Editing a nanobody against a YlxR domain-containing protein

The target is a YlxR domain-containing protein from Actinomycetes, possibly a single domain of it.

Target sequence: MARRALPERTCVGCRKRAPASELLRIVAFGDGAGHFSLRPDAARRLPGRGANMHPDPACFAQAVRRRAFGRALRIAGIIDHGVLAEHVDAPTPTTGQPDRSRVASKVGRPT

Starting nanobody, numbered sequentially like the target: EVQLVESGGGLVQPGGSLRLSCAASGFSIEYFSMAWFRQAPGKEREGVSGINDGGEYTYYADSVKGRFTISSDNAKNTVYLQMNSLRPEDTAVYYCARLVFFKASGVSEKQANYWGKGTLVTVSS

The two are predicted to dock like this:
Amino acid sequence: MARRALPERTCVGCRKRAPASELLRIVAFGDGAGHFSLRPDAARRLPGRGANMHPDPACFAQAVRRRAFGRALRIAGIIDHGVLAEHVDAPTPTTGQPDRSRVASKVGRPT
Amino acid sequence: EVQLVESGGGLVQPGGSLRLSCAASGFSIEYFSMAWFRQAPGKEREGVSGINDGGEYTYYADSVKGRFTISSDNAKNTVYLQMNSLRPEDTAVYYCARLVFFKASGVSEKQANYWGKGTLVTVSS
Repeated sequence: MARRALPERTCVGCRKRAPASELLRIVAFGDGAGHFSLRPDAARRLPGRGANMHPDPACFAQAVRRRAFGRALRIAGIIDHGVLAEHVDAPTPTTGQPDRSRVASKVGRPT
Repeated sequence: EVQLVESGGGLVQPGGSLRLSCAASGFSIEYFSMAWFRQAPGKEREGVSGINDGGEYTYYADSVKGRFTISSDNAKNTVYLQMNSLRPEDTAVYYCARLVFFKASGVSEKQANYWGKGTLVTVSS
């Protein structure tokens, strides 16, 4: 099972093909009024049309610049990229810079 | 770390102008919707203006339409609020916020997940 070839998908950012296991699936959630939010679907469980992308800032930036999400997801309107942008920009822990930040978990209570 | 730092507030006479700046760090404003809120003494914080992550759509509260202009500069990672024809009722602490989602029909606190500390604008004779 582990050595079996996996389905390939095309990254909407860089346009290169890769095994689906290397790509992040992305779906759009709409409010019915022409506003859409892009959401990561790491478990590949969310319903609807999906797009695939390397989970990194470079491919995300290319996809935004090329307006690839709207085309791939077959949506038109205001597309909010913020949730996905935060997902791909999330800090990766590195040596020498531990960051015990609670900013994202303390919305609405400054101290 | 996400930070928003407002500047440009101060004391100004009625009819005057100010430009507020919101310098962002820890993220690129190019990919996020941004907004300005204000809170006058004894009042709830209210949405003043917003701009989507592409800059294509803006929102203005009715009380500021035609007087205030929101804009962004991706190269400086900064959002601006140009405030003209200022009135005493514009006196408030002005806050910059990053939005989770944008609606052209309105900006409310529930859309924001990061806030600056605010800058005071006083419009008085």

All structures and binding outcomes here are computed, not measured in experiments.

Design 1 makes the edit S28T in CDR1 of the binder and ranks lower than the starting sequence, which remains the current lead. Ser28 has no steady contact with the target, and threonine keeps its hydroxyl while adding a methyl group. Even so, the variant cannot be placed reliably on the target. The contacts do not explain the loss.

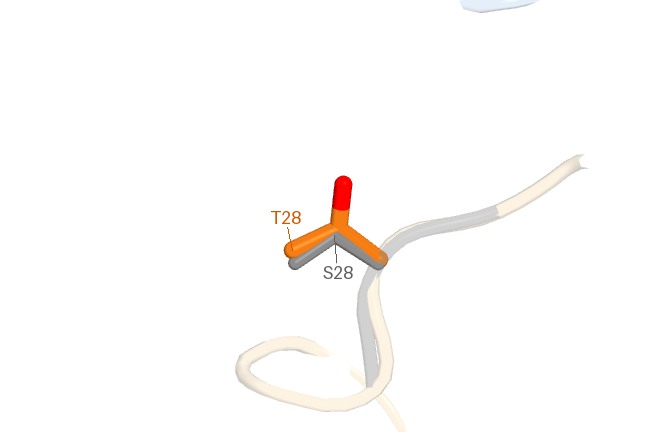
S28T laid onto the earlier pose, with the old side chain gray and the new one orange; target residues, blue in these close-ups, are too distant to appear. These views use one predicted model apiece and draw its polar contacts as dashes; the text follows the consensus of the predictions, so the two can differ.

Design 2 carries D53P in CDR2 and is predicted to bind more weakly. The binder's Asp53 forms hydrogen bonds with the side chain and backbone of target His81, a helix residue. Proline has no polar side chain to take over that role, and its ring restricts the loop backbone. Either change could explain why no dependable binding mode emerges. Asp53 stays.

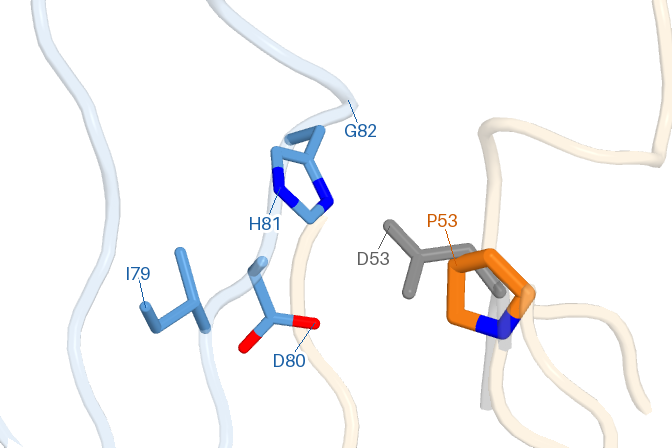
D53P laid onto the earlier pose, beside target Ile79, Asp80, His81 and Gly82.

Design 3 combines F32Y in CDR1 with F102G in CDR3, and the calculation disfavors it. In the current lead, Phe32 lies against target Gly82, Ala85 and Glu86, where small helix side chains leave room for a flat ring. Binder Phe102 rests on target Ile78 and makes a backbone hydrogen bond to target Asp80. Tyrosine adds a hydroxyl to the first site, while glycine removes the ring at the second and probably loosens the loop. The variant's placement is uncertain, and the two effects cannot be separated.

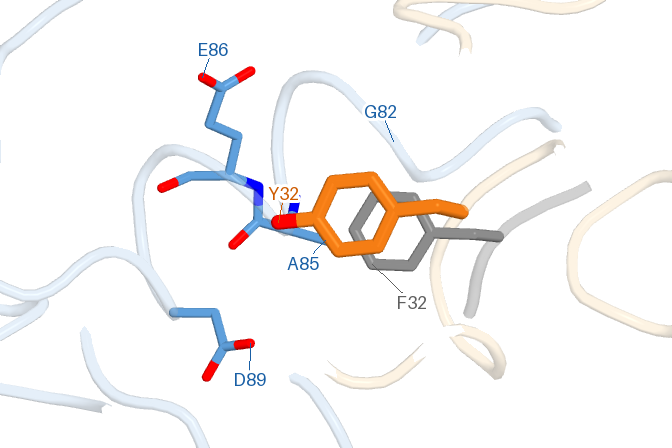
F32Y with target Gly82, Ala85, Glu86 and Asp89.

In design 4, the CDR3 edit K103L is predicted to be deleterious. Binder Lys103 leans on His35, in a strand of the target. Leucine offers a hydrocarbon surface too, but it is shorter, branched and uncharged, and the model finds no settled arrangement for this complex. The reach or charge of lysine may matter at this stage, so it is kept.

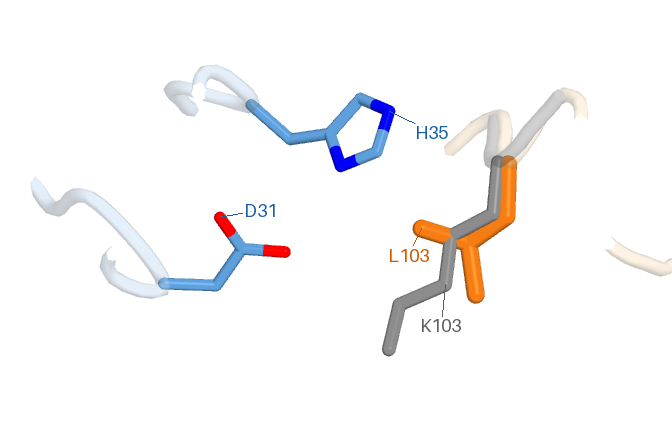
K103L laid onto the earlier pose, near target Asp31 and His35.

With F32L in CDR1 and Y57H in CDR2, design 5 ranks lower than the current lead. Leucine replaces the flat ring that covers target Gly82, Ala85 and Glu86. Histidine replaces the binder's Tyr57, which sits against target Ile78, with a smaller and more polar ring. Both edits plausibly reduce nonpolar contact, but the variant has no reliable geometry in which to check this, and neither can be blamed alone.

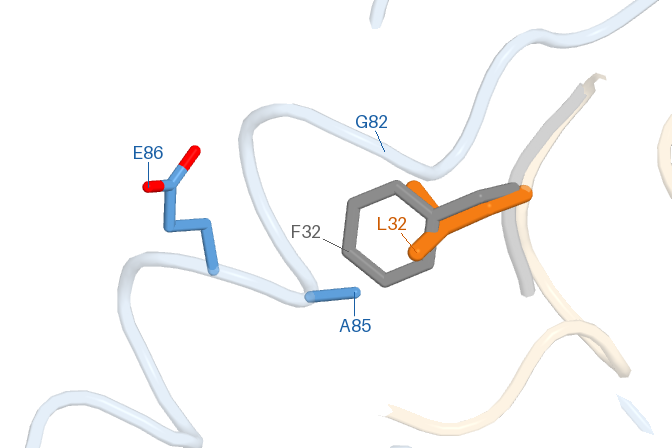
F32L laid onto the earlier pose, against target Gly82, Ala85 and Glu86.

Design 6 pairs F32L with Y114W in CDR3, and the modelled interface deteriorates. Binder Tyr114 contacts Ala104 near the target's C-terminus, and tryptophan needs more room there. How this variant would sit on the target is unresolved. F32L is common to this design and the previous one, which casts suspicion on the loss of the Phe32 ring, although each has a second edit that could be responsible.

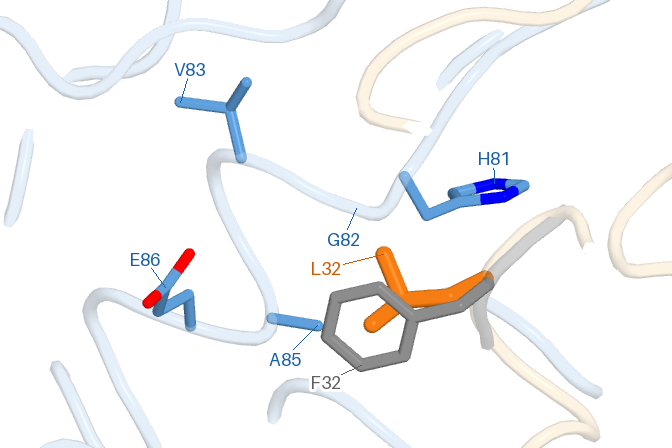
F32L laid onto the earlier pose, with target His81, Gly82, Val83, Ala85 and Glu86.

Design 7 introduces Y31R in CDR1 and is predicted to bind more weakly. Binder Tyr31 nestles against target Phe60, Val64 and Ala85, a hydrophobic patch formed by helices. An aromatic ring suits such a surface, whereas arginine brings a flexible chain and a charged tip that is costly to shield from water. That mismatch is a likely reason the variant finds no well-defined position. Tyr31 is retained.

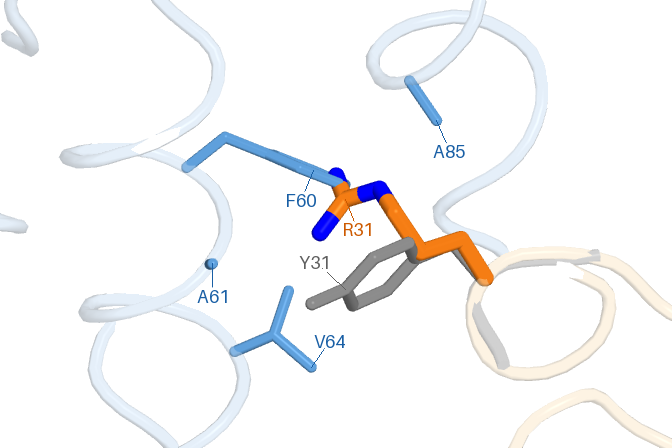
Y31R laid onto the earlier pose, facing target Phe60, Ala61, Val64 and Ala85.

Design 8 makes two CDR3 edits, F101Y and N113G, and is disfavored by the calculation. Binder Phe101 only grazes target Asp80, and binder Asn113 has no lasting contact. The edits add a hydroxyl to the former and strip the side chain from the latter, leaving a complex that cannot be modelled with confidence. So little direct contact is at stake that the cause is unclear, though glycine could make the loop more mobile.

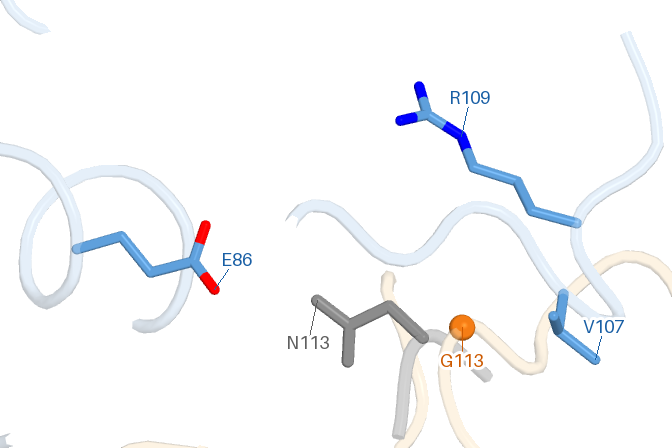
N113G with target Glu86, Val107 and Arg109.

The single edit in design 9, Y114I, is predicted to be deleterious. It replaces the binder ring that touches target Ala104 with a shorter, branched side chain, and the binding mode becomes uncertain. Neither this design nor the one containing tryptophan improves on tyrosine. Its shape may suit the contact or help support the base of CDR3, and it stays.

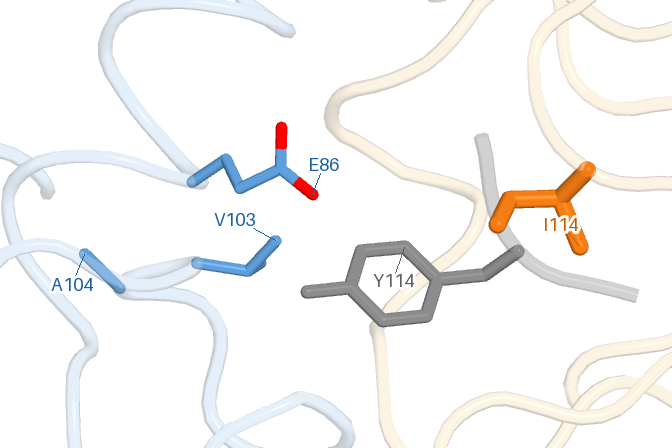
Y114I near target Glu86, Val103 and Ala104.

Design 10 carries N52G in CDR2 and ranks lower. Binder Asn52 makes only a glancing contact with target Ile78, yet the glycine variant has no trustworthy placement. One possibility is that asparagine steadies the loop that presents Asp53 to target His81. The starting sequence is still the current lead.

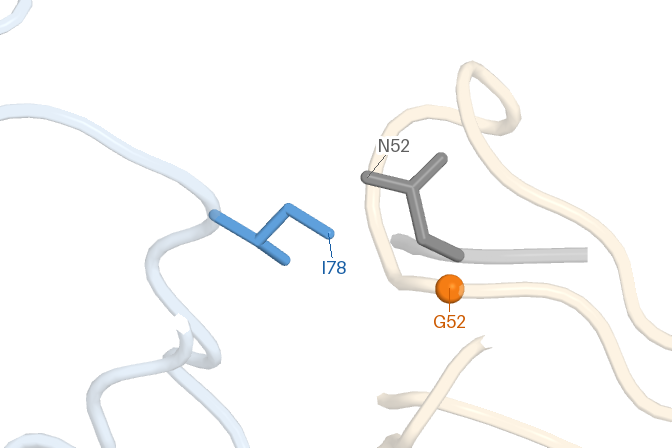
N52G beside target Ile78.

Design 11 makes the CDR3 edit S105T and is predicted to bind more tightly. Neither serine nor threonine at this binder position has a steady contact with the target. The gain appears elsewhere, as binder Tyr31 now reaches Pro91 in a target loop. The branched threonine may restrict the shape of CDR3 and help the whole binder settle, but the contacts offer no direct explanation. S105T is carried forward, and this design becomes the current lead.

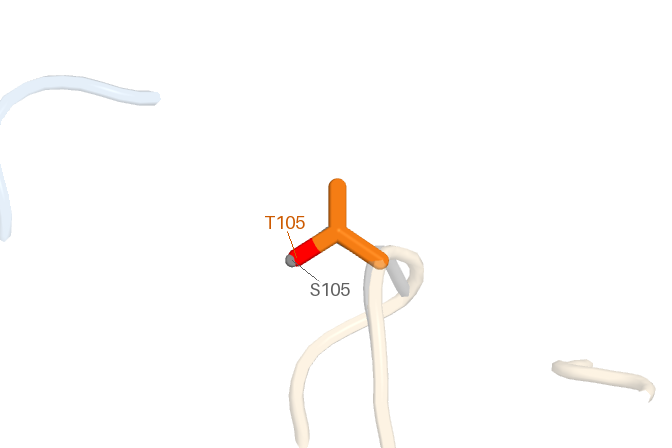
S105T with the old binder laid onto the new pose, and no target residue near enough to draw.

In design 12, N113D is added to that lead, and the modelled interface deteriorates. Binder Asn113 has no steady partner, but aspartate puts a negative charge close to target Glu86. The binder shifts, so that its Ser28 loses a contact that the current lead makes with target Pro93, and its Tyr31 leaves target Pro91. Repulsion between the acids may contribute. The edit is dropped.

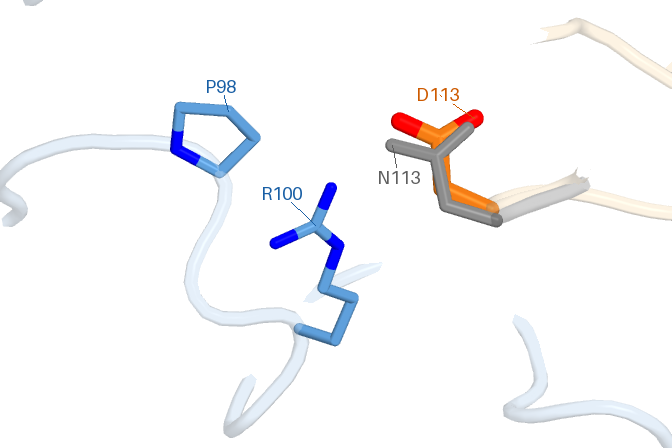
N113D with the old binder laid onto the new pose, near target Pro98 and Arg100.

Design 13 combines E109D and N113D, both in CDR3, and is predicted to bind more weakly. Neither position holds a steady target contact before or after the edits. The binder again moves, with Ser28 parting from target Pro93 and Tyr31 from target Ala90 and Pro91. Asp113 shows no close approach to target Glu86 this time, so direct repulsion cannot be the whole explanation. What the two designs with Asp113 share is a loosened hold of CDR1 on the target's proline-rich loop.

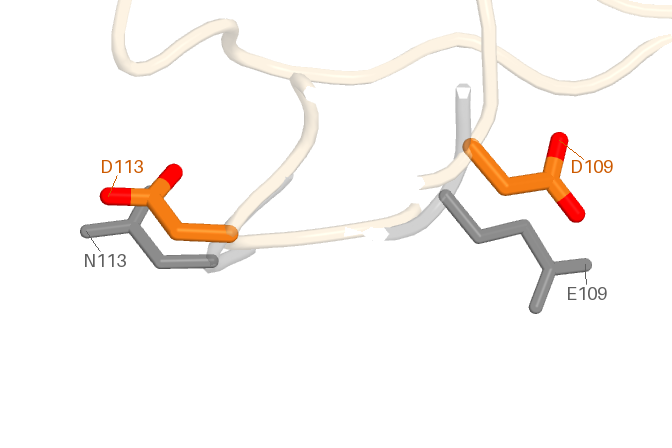
N113D and E109D, with no target residue close enough to be drawn.

Design 14 joins S28T to N113D and ranks far lower than the current lead. Binder Ser28 now lies against target Pro93, so the extra methyl group of threonine arrives at a contact site, while Asp113 replaces an asparagine that has no steady partner. No reliable complex is obtained. The drop is larger than with N113D alone, which suggests that S28T adds a cost of its own.

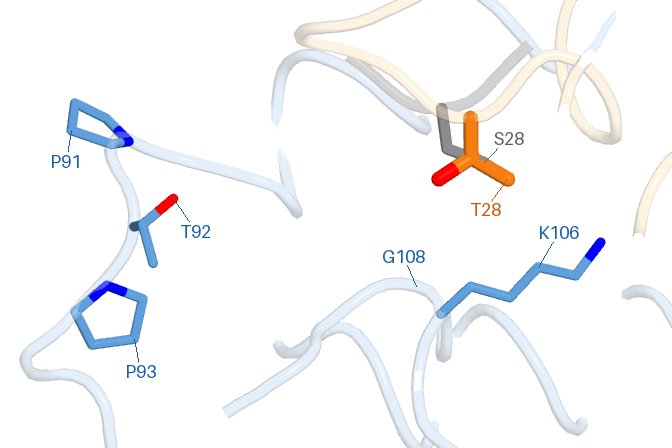
S28T with target Pro91, Thr92, Pro93, Lys106 and Gly108.

Design 15 applies S28T alone to the current lead and is predicted to be strongly deleterious. The contact between binder Ser28 and target Pro93 gives way to an uncertain placement of the whole binder, so this edit is enough to cause a large loss. Crowding at Pro93 is possible, but threonine also ranks lower in design 1, where that contact is absent. An effect of its branched side chain on the shape of CDR1 would fit both cases. Ser28 stays.

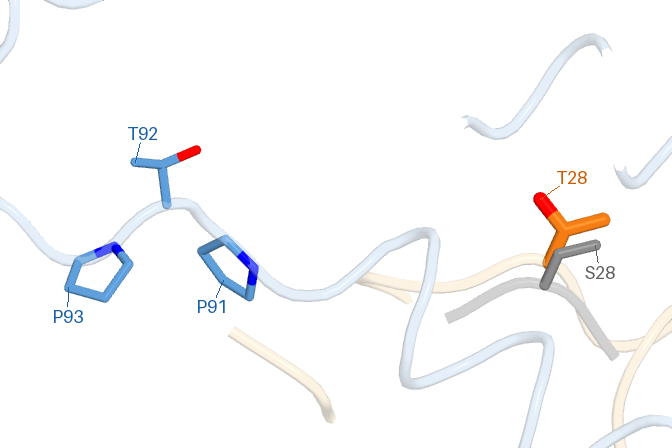
S28T beside target Pro91, Thr92 and Pro93.

Design 16 carries E109D by itself, and the edit is predicted to be neutral. The binder's side chain becomes shorter and keeps its charge, and neither form engages the target steadily. This points to N113D as the likelier source of the loss in design 13. The current lead keeps Glu109.

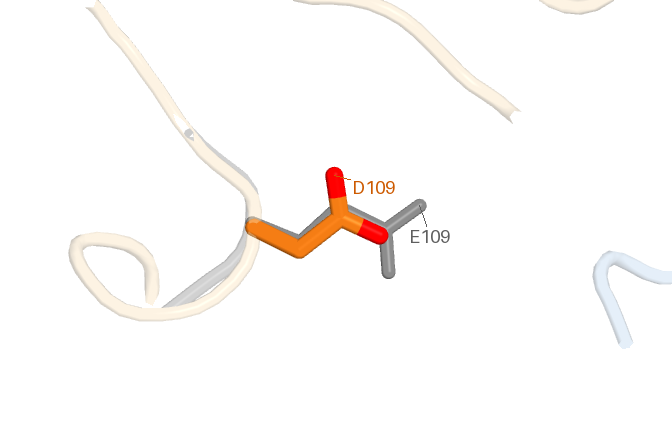
E109D with the old binder laid onto the new pose, and no target residue within drawing distance.

Design 17 pairs Y57W in CDR2 with F102N in CDR3 and is predicted to bind much more tightly. Binder Tyr57 contacts only target Ile78, whereas the broader tryptophan spans Ile78 and His35. At binder position 102, asparagine gives up the phenylalanine's contact with Ile78 but keeps the backbone hydrogen bond to target Asp80, and its amide adds hydrogen bonds to target His35 and Asp80. Nearby, binder Ala104 gains a backbone hydrogen bond to target Asp31 and settles against target His35.

The edits look complementary, with a large ring covering the hydrophobic Ile78 and a small amide meeting the polar groups beside it. Neither is tested alone, so the gain belongs to the pair. Both are carried forward in the new current lead.

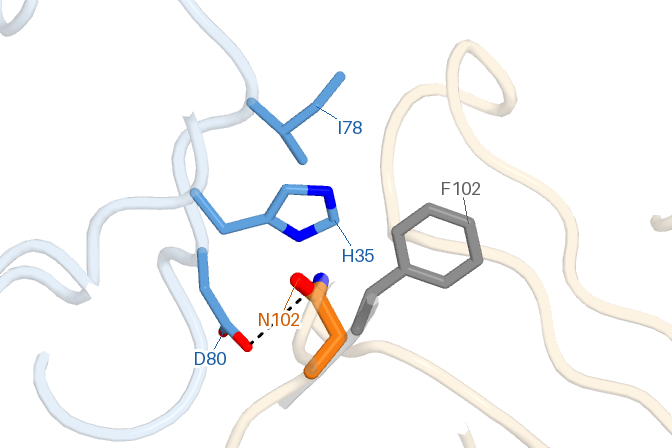
F102N among target His35, Ile78 and Asp80.

With the CDR3 edit F101W, design 18 is favored by the calculation. Binder Phe101 merely brushes target Asp80, but tryptophan lies across target Phe29, Asp31, Phe36, Ser37 and Asp80, mostly strand residues. The pose shifts, and binder Ala104 gains a contact with target Ala33 and a backbone hydrogen bond to target His35. The fused rings appear to cover a surface that phenylalanine leaves open. The tyrosine in design 8 adds much less area and comes with another edit in an earlier background, so it does not contradict this reading. Design 18 becomes the current lead.

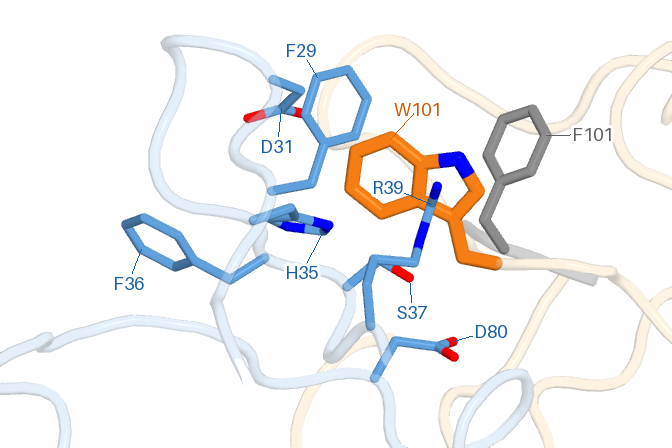
F101W with target Phe29, Asp31, His35, Phe36, Ser37, Arg39 and Asp80.

Design 19 combines Y31S in CDR1 with A104V in CDR3 and is predicted to bind far more weakly. In the current lead, binder Tyr31 rests on target Phe60, Val64 and Ala90, and its backbone hydrogen bonds to that of target Gly82. Serine is too small to cover this patch. Binder Ala104 fits against target Ala33 and His35, with backbone hydrogen bonds to target Asp31 and His35, and the bulkier valine could push that backbone away. The variant has no dependable binding mode, and either edit or both may be responsible. Neither is kept.

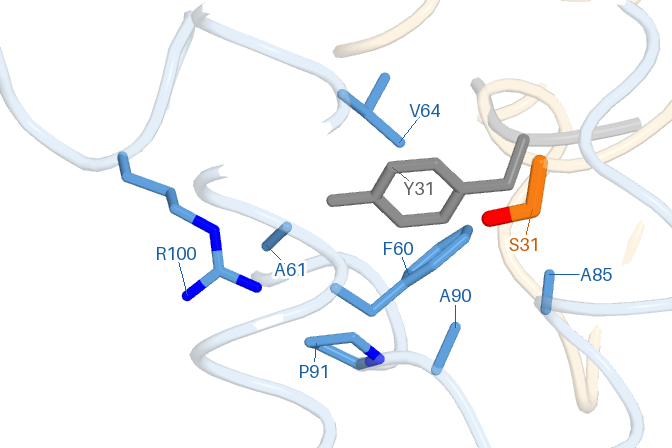
Y31S laid onto the earlier pose, with target residues including Phe60, Val64, Ala85, Ala90 and Pro91.

The best design overall is design 18, which carries Y57W, F101W, F102N and S105T. It ranks far higher than the starting nanobody, and its interface is predicted with confidence.

Final sequence: EVQLVESGGGLVQPGGSLRLSCAASGFSIEYFSMAWFRQAPGKEREGVSGINDGGEWTYYADSVKGRFTISSDNAKNTVYLQMNSLRPEDTAVYYCARLVWNKATGVSEKQANYWGKGTLVTVSS

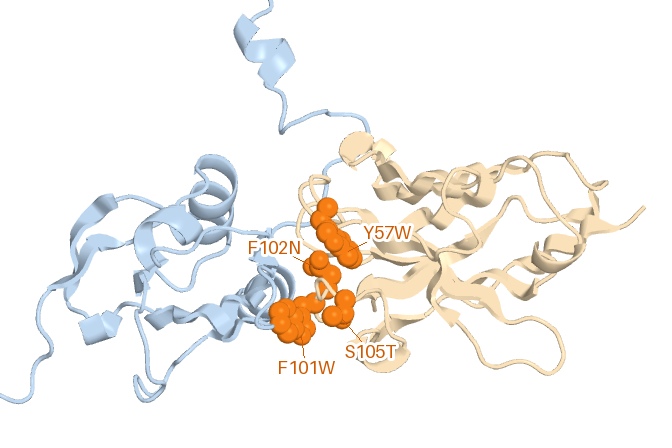
The whole final complex, with the target pale blue, the binder pale orange and the side chains that differ from the start shown as orange spheres.

On the target's helices, the predictions favor aromatic rings from CDR1: binder Tyr31 against Phe60 and Val64, and binder Phe32 over Gly82, Ala85 and Glu86. Polar contacts flank them. Binder Arg98 forms a salt bridge with target Glu86, binder Ser33 hydrogen bonds to target Asp80, and binder Asp53 hydrogen bonds to target His81, although it also lies close to the like-charged Asp80. At the edge, binder Ser28 and the framework residue Asn77 touch target Thr92 and Pro93, respectively.

On the target's strands, the predictions favor large rings beside small residues that make hydrogen bonds. Binder Trp101 covers the surface around target Phe29 and Phe36. Binder Trp57 spans target His35 and Ile78, with binder Asn52 and Glu56 also touching Ile78. Binder Asn102 bonds to target His35 through its side chain and to target Asp80 through its backbone, while the small binder Ala104 brings its backbone up to target Asp31 and His35. Threonine is preferred to serine at binder position 105, apparently for an indirect reason.

The single edits that the calculation disfavors are threonine at binder position 28, arginine at 31, glycine at 52, proline at 53, leucine at 103, aspartate at 113 and isoleucine at 114. Replacing Phe32, putting glycine at 102, shrinking Tyr31 and enlarging Ala104 of the binder also look risky, though each appears only alongside another edit.